# Mutating an antibody Fv against a LytTr domain protein

The target was the LytTr DNA-binding domain-containing protein from Spirosomataceae bacterium TFI 002.

Target sequence: MKENINITEIMYLEADANYTILHFKSGEKIISGYHLAYHEQQLAEQILLVRPNRKYAVNIDFISECKQDVLRVNQLKIPISRRRKETVRILISKYQVA

Starting Fv, with its heavy chain (HC) and light chain (LC) each numbered sequentially: VH: QVQLVESGGGLVQPGRSLRLSCAASGFTFGDYDMHWVRQVPGKGLEWVSGILWFGNTKVYADFVKGRFTIARDNAKNSLFLQMNSLRAEDTALYYCAKVLRVFGGAVHALDVWGQGTTVTVSS VL: AIQMTQSPSSLSASVGDRVTITCRTSQTGGSSLNWYQQKPGKAPKLLIYDTSKLHSGVPSRFSGSGYGTDFTLTISSLQPEDFATYFCQQYYNNRLAFGQGTKVEIK

Predicted starting complex, target first:
Amino acid sequence: MKENINITEIMYLEADANYTILHFKSGEKIISGYHLAYHEQQLAEQILLVRPNRKYAVNIDFISECKQDVLRVNQLKIPISRRRKETVRILISKYQVA
Amino acid sequence: QVQLVESGGGLVQPGRSLRLSCAASGFTFGDYDMHWVRQVPGKGLEWVSGILWFGNTKVYADFVKGRFTIARDNAKNSLFLQMNSLRAEDTALYYCAKVLRVFGGAVHALDVWGQGTTVTVSS
Amino acid sequence: AIQMTQSPSSLSASVGDRVTITCRTSQTGGSSLNWYQQKPGKAPKLLIYDTSKLHSGVPSRFSGSGYGTDFTLTISSLQPEDFATYFCQQYYNNRLAFGQGTKVEIK
């Protein structure tokens, strides 16, 4: 199942009980039997994932907006937990609008 | 103001090495992915290698097969391509290029290119 | 490896014509299909990024569209300065690939 997966088109990972849902730009979803943290580790050298909370890991390339402790990825609004606010702000501060 | 300037090209014999450099100015170099792209005169563009702004991740076209190594020195605003075991088919104009960075798009377009440096591999 | 095929390889058109160039990719789920213009002796210049977004300073007569494996660059009213070679480019798993180019000649 790893062949033909475009990891750079992963928008975000979503934890669902003992599974992870990989959400792609195309709207395609892949359900994985591994935990979110496993995927974070496997992808760390290829895409930059931002953890706003325990449920989501977001590919920084797909964040369209960050306001008042909420990240937007397309139509999805993802809250940033209090513990993660500073870390998320540091990473996002490196992006600029062209 | 944003500028990339390649250097280090030249005429070399097959089997020899060259090290290309790319000097960057006008932007925060360490915040951007960088790529090498080559072009035989009158022919198309061919991607050679890239280096991500985060981690130590380097990627190469299949034809490189361990012969080239991309590197960056963010303190010196410099990108490098070490080219070993050169072949006649490596003859080309070599560009360095910067990836566009915008919110909301995994675009990975090359918005700034240098003038290129010519590598000629000939007996 | 990503295979990209542009059509046509070359074309001739008159000033004012609508010109359409297509790019087909071998990989579904690829994204960020970009278009470049290159004039003789010059480095490529970014025209369109992310399928349809105009890069800064690019005239509005240029437009891009597509999804999946099929993408199109359109010049709505060809101008003399549009004589150039055009390249599509895709990004897949941190790797780039370019189409072979389309040369546009103005008659």
């Amino acid at each position: 199942m790893k062949e033909n997966i475009n990891i750079t088109e992963i928008m975000y990972l979503e934890a669902d009980a003992n599974y992870t849902i990989l959400h792609f730009k195309s709207g395609e979803k892949i359900i994985s039997g591994y935990h979110l943290a496993y995927h974070e580790q496997q992808l760390a050298e290829q895409i930059l994932l931002v953890r706003p909370n325990r449920k989501y890991a977001v590919n920084i390339d797909f964040i369209s907006e960050c306001k008042q402790d909420v990240l937007r990825v397309n139509q999805l609004k993802i809250p940033i937990s209090r513990r993660r606010k500073e870390t998320v702000r540091i990473l996002i501060s490196k992006y600029q609008v062209a | 103001q944003v500028q990339l300037v390649e250097s280090g090209g030249g005429l070399v014999q097959p089997g020899r090495s060259l090290r290309l450099s790319c000097a960057a100015s006008g932007f925060t170099f360490g915040d951007y992915d960088m790529h090498w792209v080559r072009q035989v005169p009158g022919k198309g563009l061919e991607w050679v290698s890239g280096i991500l702004w985060f981690g130590n991740t380097k990627v190469y076209a299949d034809f490189v097969k361990g012969r080239f190594t991309i590197a960056r020195d963010n303190a010196k605003n410099s990108l490098f391509l070490q080219m070993n075991s050169l072949r006649a088919e490596d003859t080309a104009l070599y560009y360095c290029a910067k990836v566009l960075r915008v919110f909301g798009g995994a675009v990975h377009a090359l918005d700034v290119w240098g003038q290129g440096t010519t590598v000629t591999v000939s007996s | 490896a990503i295979q990209m095929t542009q059509s046509p390889s070359s074309l001739s058109a008159s000033v004012g014509d609508r010109v359409t160039i297509t790019c087909r990719t071998s990989q579904t789920g690829g994204s960020s299909l970009n278009w470049y213009q290159q004039k003789p002796g010059k480095a490529p210049k970014l025209l369109i990024y992310d399928t349809s977004k105009l890069h800064s300073g690019v005239p509005s007569r240029f437009s891009g569209s597509g999804y999946g494996t099929d993408f199109t660059l359109t010049i709505s009213s060809l101008q003399p300065e549009d004589f150039a070679t055009y390249f599509c480019q895709q990004y897949y798993n941190n790797r780039l690939a370019f189409g072979q180019g389309t040369k546009v000649e103005i008659k």

All structures and binding effects described here were computed by a prediction model, and none was measured at the bench.

## 1. HC W53R + HC F103R + LC Y91E

This triple mutant outperformed the starting design in silico and was carried forward. In CDR-H2, HC Trp53 had rested against target Leu48, whereas arginine formed a salt bridge with target Asp61. In CDR-H3, HC Phe103 had lain against target Ile63, Ile92 and Tyr95; arginine instead met target Ser64 and Gln96 and hydrogen-bonded to the backbone of target Val97.

In CDR-L3, LC Glu91 kept the tyrosine's contact with target Thr8 and added hydrogen bonds to target Asn6 and Thr8, despite the like charge of target Glu9 nearby. Elsewhere, HC His108 traded its bond to target Asp61 for contact with target Thr8. The new polar pairings plausibly helped, but this mutant alone could not apportion the credit.

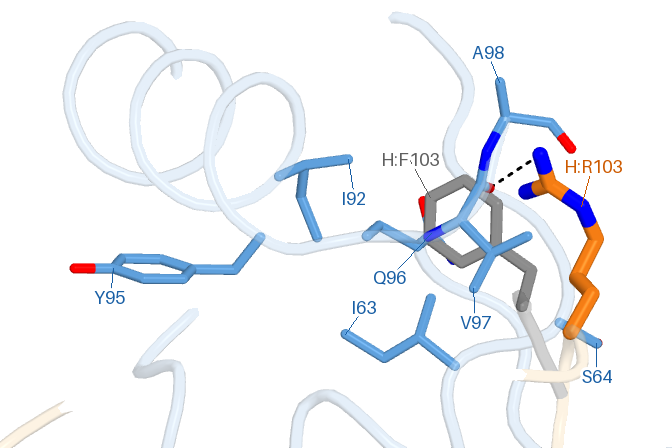
HC F103R, with the old side chain gray, the new one orange, and target residues including Ile63, Ser64, Gln96 and Val97 blue. Here and below, any dashes link polar atoms that lie close in one sampled model; some don't hold up in repeat predictions, and the text doesn't count them.

## 2. HC G105L

Leucine at this CDR-H3 position was predicted to weaken binding greatly and was dropped. HC Gly105 had made a backbone-to-backbone hydrogen bond with target Asp61. The mutant could not be placed reliably on the target, so crowding by the branched side chain was only a possible explanation.

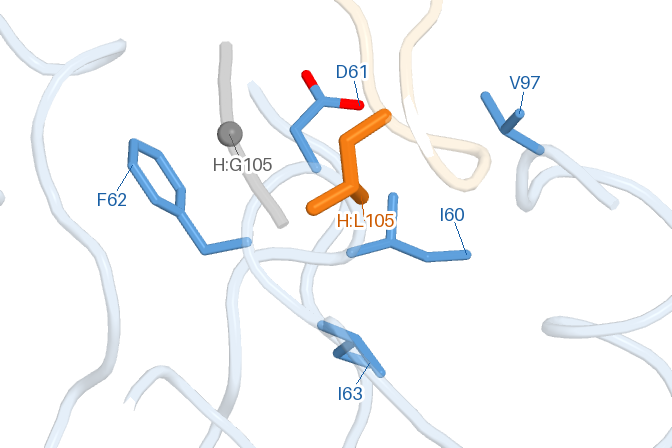
HC G105L laid onto the earlier design's pose, beside target Ile60, Asp61, Phe62 and Ile63.

## 3. LC N93T

The threonine mutant underperformed the best design so far by a wide margin in silico. In CDR-L3, LC Asn93 had hydrogen-bonded to the backbone of target Ile5 and Ile7, while its own backbone bonded to target Asn6. Threonine kept only the latter interaction. An asparagine amide can donate and accept hydrogen bonds through separate atoms, an arrangement that threonine's shorter side chain probably could not reproduce.

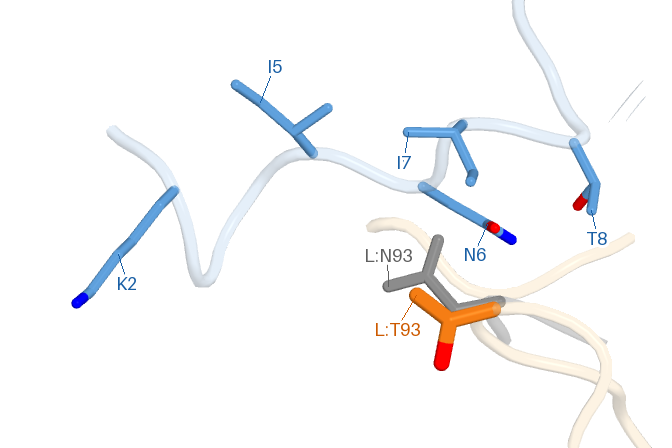
LC N93T beside target Ile5, Asn6, Ile7 and Thr8.

## 4. HC R101K

Predicted binding was essentially unchanged by this CDR-H3 mutation, so arginine stayed. HC Arg101 had hydrogen-bonded to the backbone of target Tyr95 and leaned on target Val97. Lysine, also a long cationic donor, preserved the bond but lost the packing, which apparently mattered little.

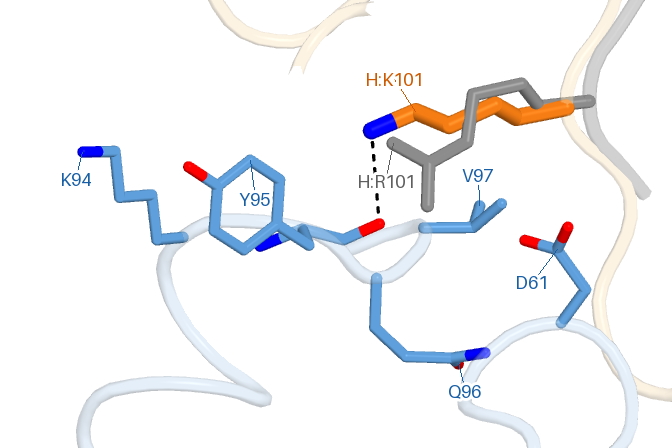
HC R101K near target Tyr95, Gln96 and Val97.

## 5. LC Y92F

Removing this CDR-L3 hydroxyl was predicted to strengthen binding, and the mutant became the best design so far. LC Tyr92 had lain along target Asn4, Ile5 and Asn6, with a hydrogen bond to the Ile5 backbone. Phenylalanine covered the same residues without that bond, so the contacts did not explain the gain. Perhaps the bond had not repaid the cost of stripping water from the hydroxyl.

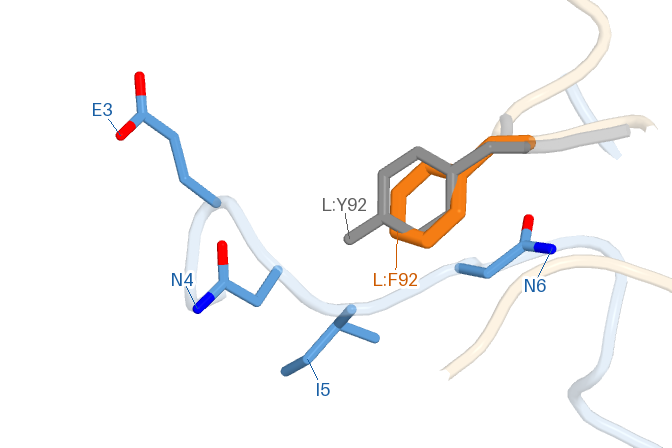
LC Y92F alongside target Glu3, Asn4, Ile5 and Asn6.

## 6. HC F54S + HC G105L + LC S31A

Together these mutations underperformed severely in silico, and none was kept. HC Phe54 in CDR-H2 had covered target Gln46, Ile47, Leu48 and Tyr95, HC Gly105 had bonded to target Asp61, and LC Ser31 in CDR-L1 had grazed target Asn6 and Glu9. No dependable structure of the complex emerged. Losing the aromatic ring may have hurt, but HC G105L had already caused a similar loss alone, leaving the other mutations' effects unknown.

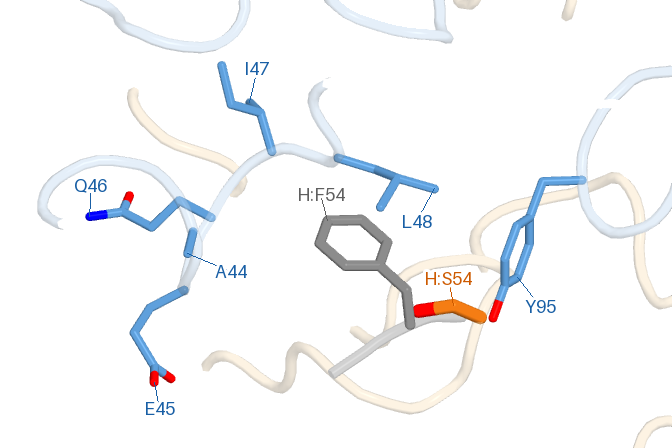
HC F54S with target Gln46, Ile47, Leu48 and Tyr95.

## 7. LC F92S

Serine here was predicted to weaken binding, so phenylalanine remained. Where LC Phe92 had spread across target Asn4, Ile5 and Asn6, serine only brushed Asn6, and the backbone of LC Gly29 also lost its bond to that target residue. Taken with the tyrosine result, this suggested that the position benefited from a broad ring more than from a hydroxyl.

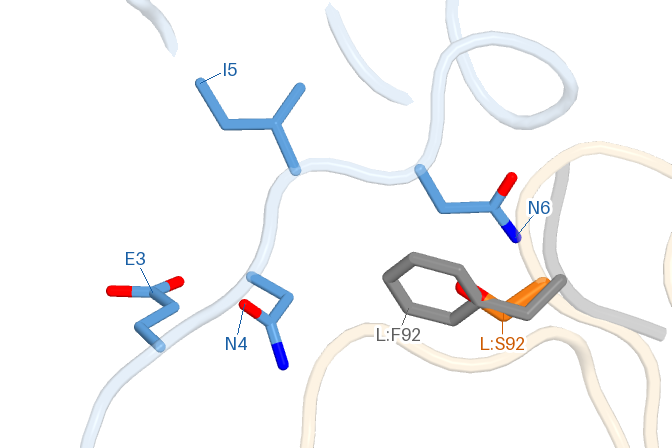
LC F92S next to target Asn4, Ile5 and Asn6.

## 8. HC G105H + HC A106H + LC S31Y

This combination was predicted to weaken binding sharply and was set aside. HC Gly105 and Ala106 had both engaged target Asp61. In the mutant the Fv shifted: HC His105 met target Tyr34 and His35, while HC His106 lay against target Tyr19 and Gly33, bonding backbone to backbone with the latter. LC Tyr31 reached target Ile5, replacing serine's faint contact with target Asn6 and Glu9.

Meanwhile, HC Phe54 lost target Tyr95, HC Arg101 lost target Gln96, and LC Gly29 lost target Asn6. The larger side chains probably did not fit the earlier arrangement, although no single one could be blamed.

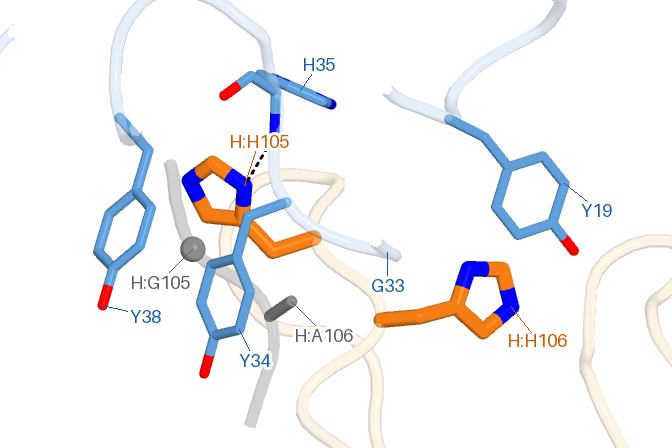
HC G105H + HC A106H, with the old binder laid onto the new pose, near target Tyr19, Gly33, Tyr34 and His35.

## 9. LC E91Y

With the original tyrosine restored, the design underperformed heavily in silico, so glutamate was retained. LC Glu91 had hydrogen-bonded to target Asn6 and Thr8, whereas the mutant had no trustworthy placement. This reversal isolated one mutation from the first mutant and suggested that the carboxylate's bonds outweighed any repulsion from target Glu9. Tyrosine had been accommodated in the starting design, so its cost may have depended on the other mutations.

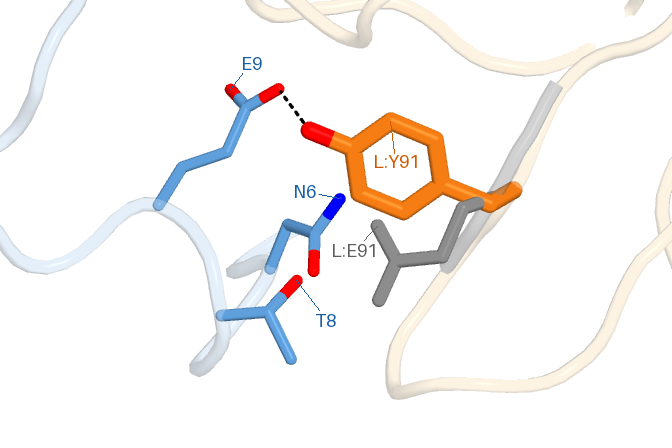
LC E91Y with target Asn6, Thr8 and Glu9.

## 10. HC G55R

Arginine at this CDR-H2 position was predicted to strengthen binding and joined the best design so far. HC Gly55 had made no consistent contact with the target. Arginine rested against target Ala44 and hydrogen-bonded to its backbone. The benefit seemed to come from a long hydrogen-bond donor extending the interface, as no salt bridge appeared.

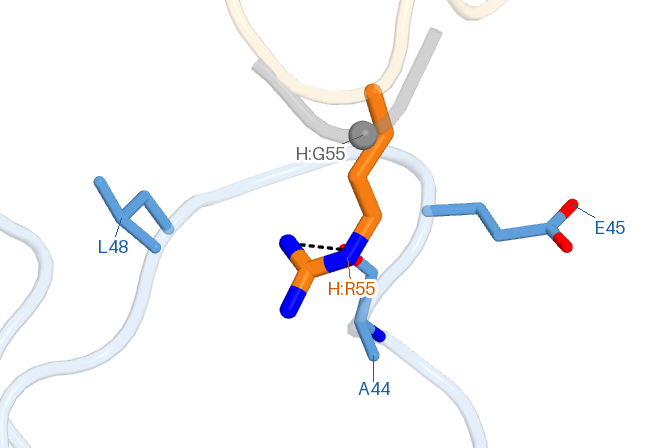
HC G55R beside target Ala44, Glu45 and Leu48.

## 11. LC G29A

In silico, this CDR-L1 mutant roughly matched the best design so far, and it was not adopted. The backbone bond from LC Gly29 to target Asn6 disappeared, and alanine found no lasting partner. However, LC Ser32 gained hydrogen bonds to target Glu9 and Lys25, and HC Ala106 moved from target Asp61 to Phe62. Either these changes compensated or the lost bond was worth little.

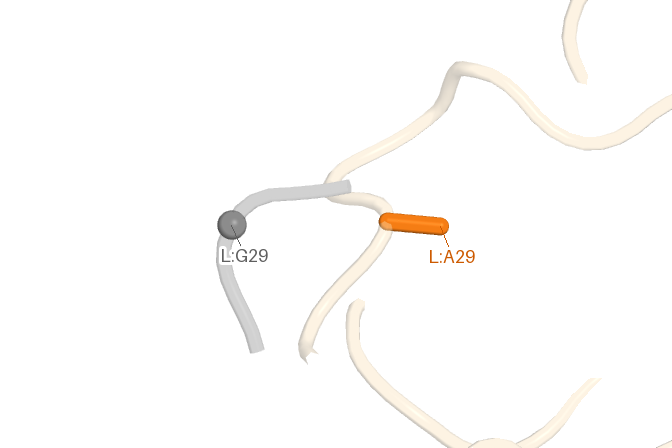
LC G29A, with the old binder laid onto the new pose and no target residue close enough to draw.

## 12. HC R103F + HC G105Q + LC S31N

These mutations left predicted binding about level and were not carried forward. HC Phe103 lay against target Ser64 and Gln96 but lacked arginine's hydrogen bonds to target Gln96 and Val97. HC Gln105 preserved the backbone bond to target Asp61, LC Asn31 lost serine's marginal contacts, and HC Ala106 gained contact with target Phe62.

Glycine was therefore not indispensable at HC position 105, at least in this combination. Glutamine, which branches farther from the backbone than leucine, may have been easier to accommodate.

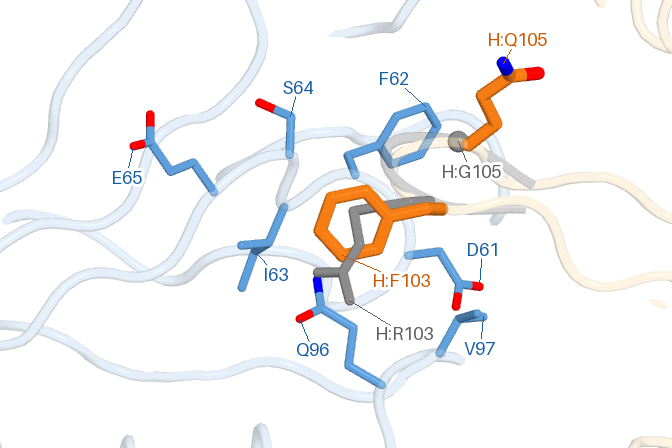
HC R103F + HC G105Q among target Asp61, Phe62, Ser64, Gln96 and Val97.

## 13. HC H108D

The aspartate mutant underperformed in silico, leaving histidine in place. HC His108 in CDR-H3 had sat against target Thr8, while aspartate made no stable contact. LC Glu91 also lost its bond to target Asn6, and gains elsewhere, including a bond from LC Ser32 to target Lys25, evidently fell short. Another negative charge may have been unwelcome in a region already holding LC Glu91 and target Glu9.

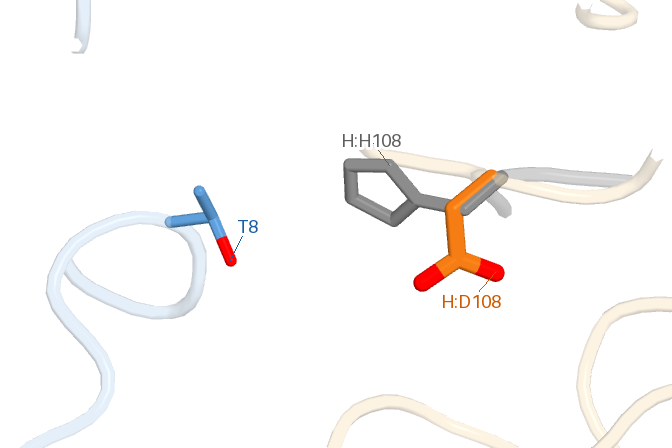
HC H108D next to target Thr8.

## 14. LC G29S

Serine made no appreciable difference to predicted binding, and glycine stayed. Like alanine, it gave up the backbone bond to target Asn6 without settling against the target. No compensating contacts appeared this time, which supported the view that this bond contributed little.

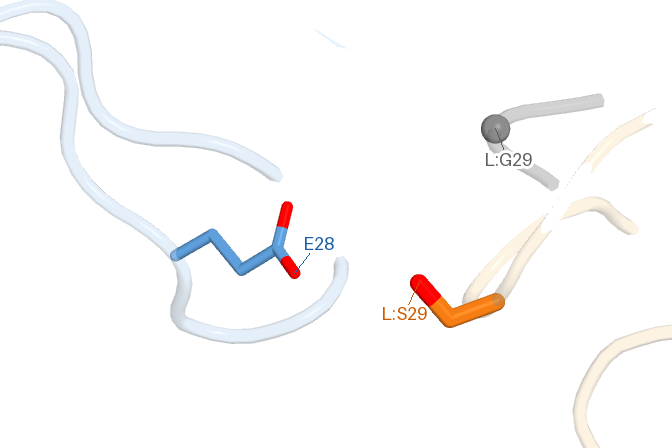
LC G29S, with the old binder laid onto the new pose and target Glu28 shown.

## 15. HC L52S

Shortening this CDR-H2 side chain was predicted to weaken binding, so leucine was kept. HC Leu52 had pressed against target Gln46, a contact serine did not maintain. HC Phe54 also came away from target Gln46 and Ile47, and HC Arg55 lost its bond to target Ala44, although HC Arg103 gained one to the backbone of target Ser64. Leucine probably helped to position its neighbours in the loop.

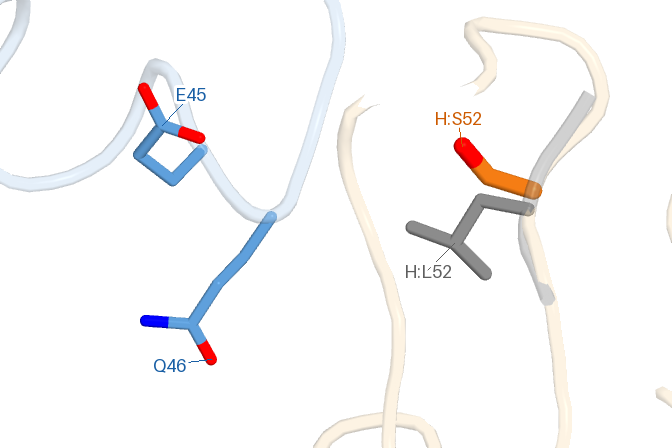
HC L52S near target Glu45 and Gln46.

## 16. HC R103L

The leucine mutant performed on a par with the best design so far in silico and did not replace it. It kept contact with target Ser64 but lost arginine's hydrogen bonds to target Gln96 and the Val97 backbone. As the phenylalanine in mutant 12 had suggested, those bonds appeared dispensable.

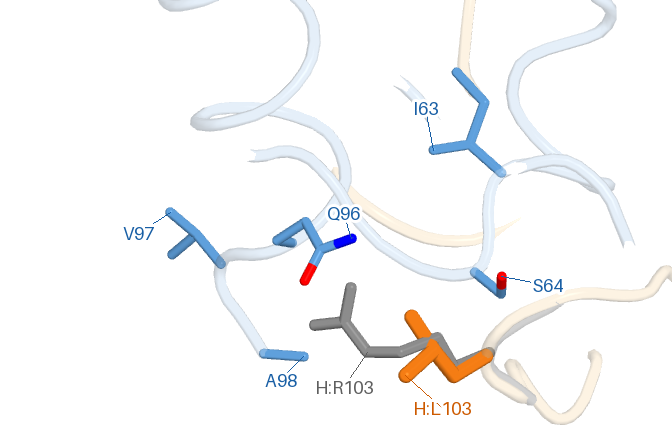
HC R103L with target Ser64, Gln96 and Val97.

## The final design and what the target favors

The best design overall was mutant 10, carrying HC W53R + HC G55R + HC F103R + LC Y91E + LC Y92F. It far outperformed the starting design in silico, and its interface was modelled with confidence.

Final sequence: VH: QVQLVESGGGLVQPGRSLRLSCAASGFTFGDYDMHWVRQVPGKGLEWVSGILRFRNTKVYADFVKGRFTIARDNAKNSLFLQMNSLRAEDTALYYCAKVLRVRGGAVHALDVWGQGTTVTVSS VL: AIQMTQSPSSLSASVGDRVTITCRTSQTGGSSLNWYQQKPGKAPKLLIYDTSKLHSGVPSRFSGSGYGTDFTLTISSLQPEDFATYFCQQEFNNRLAFGQGTKVEIK

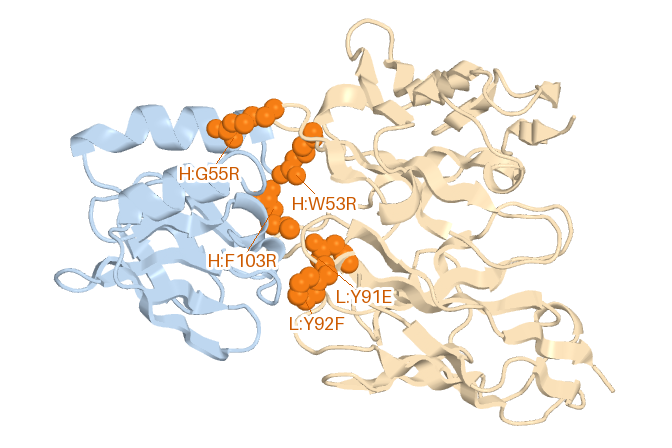
The whole final complex, with the target pale blue, the binder pale orange and the side chains that differ from the start as orange spheres.

Along target Asn4 to Thr8, the predictions favored specific chemistry in CDR-L3: glutamate at LC 91 to accept hydrogen bonds, a plain aromatic ring at LC 92, and asparagine at LC 93 to engage the target backbone. Beside target Thr8, histidine at HC 108 was preferred to aspartate.

Along target Ala44 to Leu48, they favored hydrophobic bulk at HC 52 and a long donor, arginine, at HC 55. HC Phe54 covered this stretch and HC Arg53 paired with target Asp61, though neither was tested alone. HC 105 appeared to need a residue that preserved its backbone bond to target Asp61, as glycine and glutamine did. HC 101, HC 103 and LC 29 tolerated the alternatives tried.

The predictions argued against leucine at HC 105, shrinking HC Leu52 or LC Phe92 to serine, and enlarging HC 105, HC 106 and LC 31 together. They also strongly disfavored tyrosine at LC 91 and threonine at LC 93, where closely matched hydrogen bonding seemed to anchor the Fv.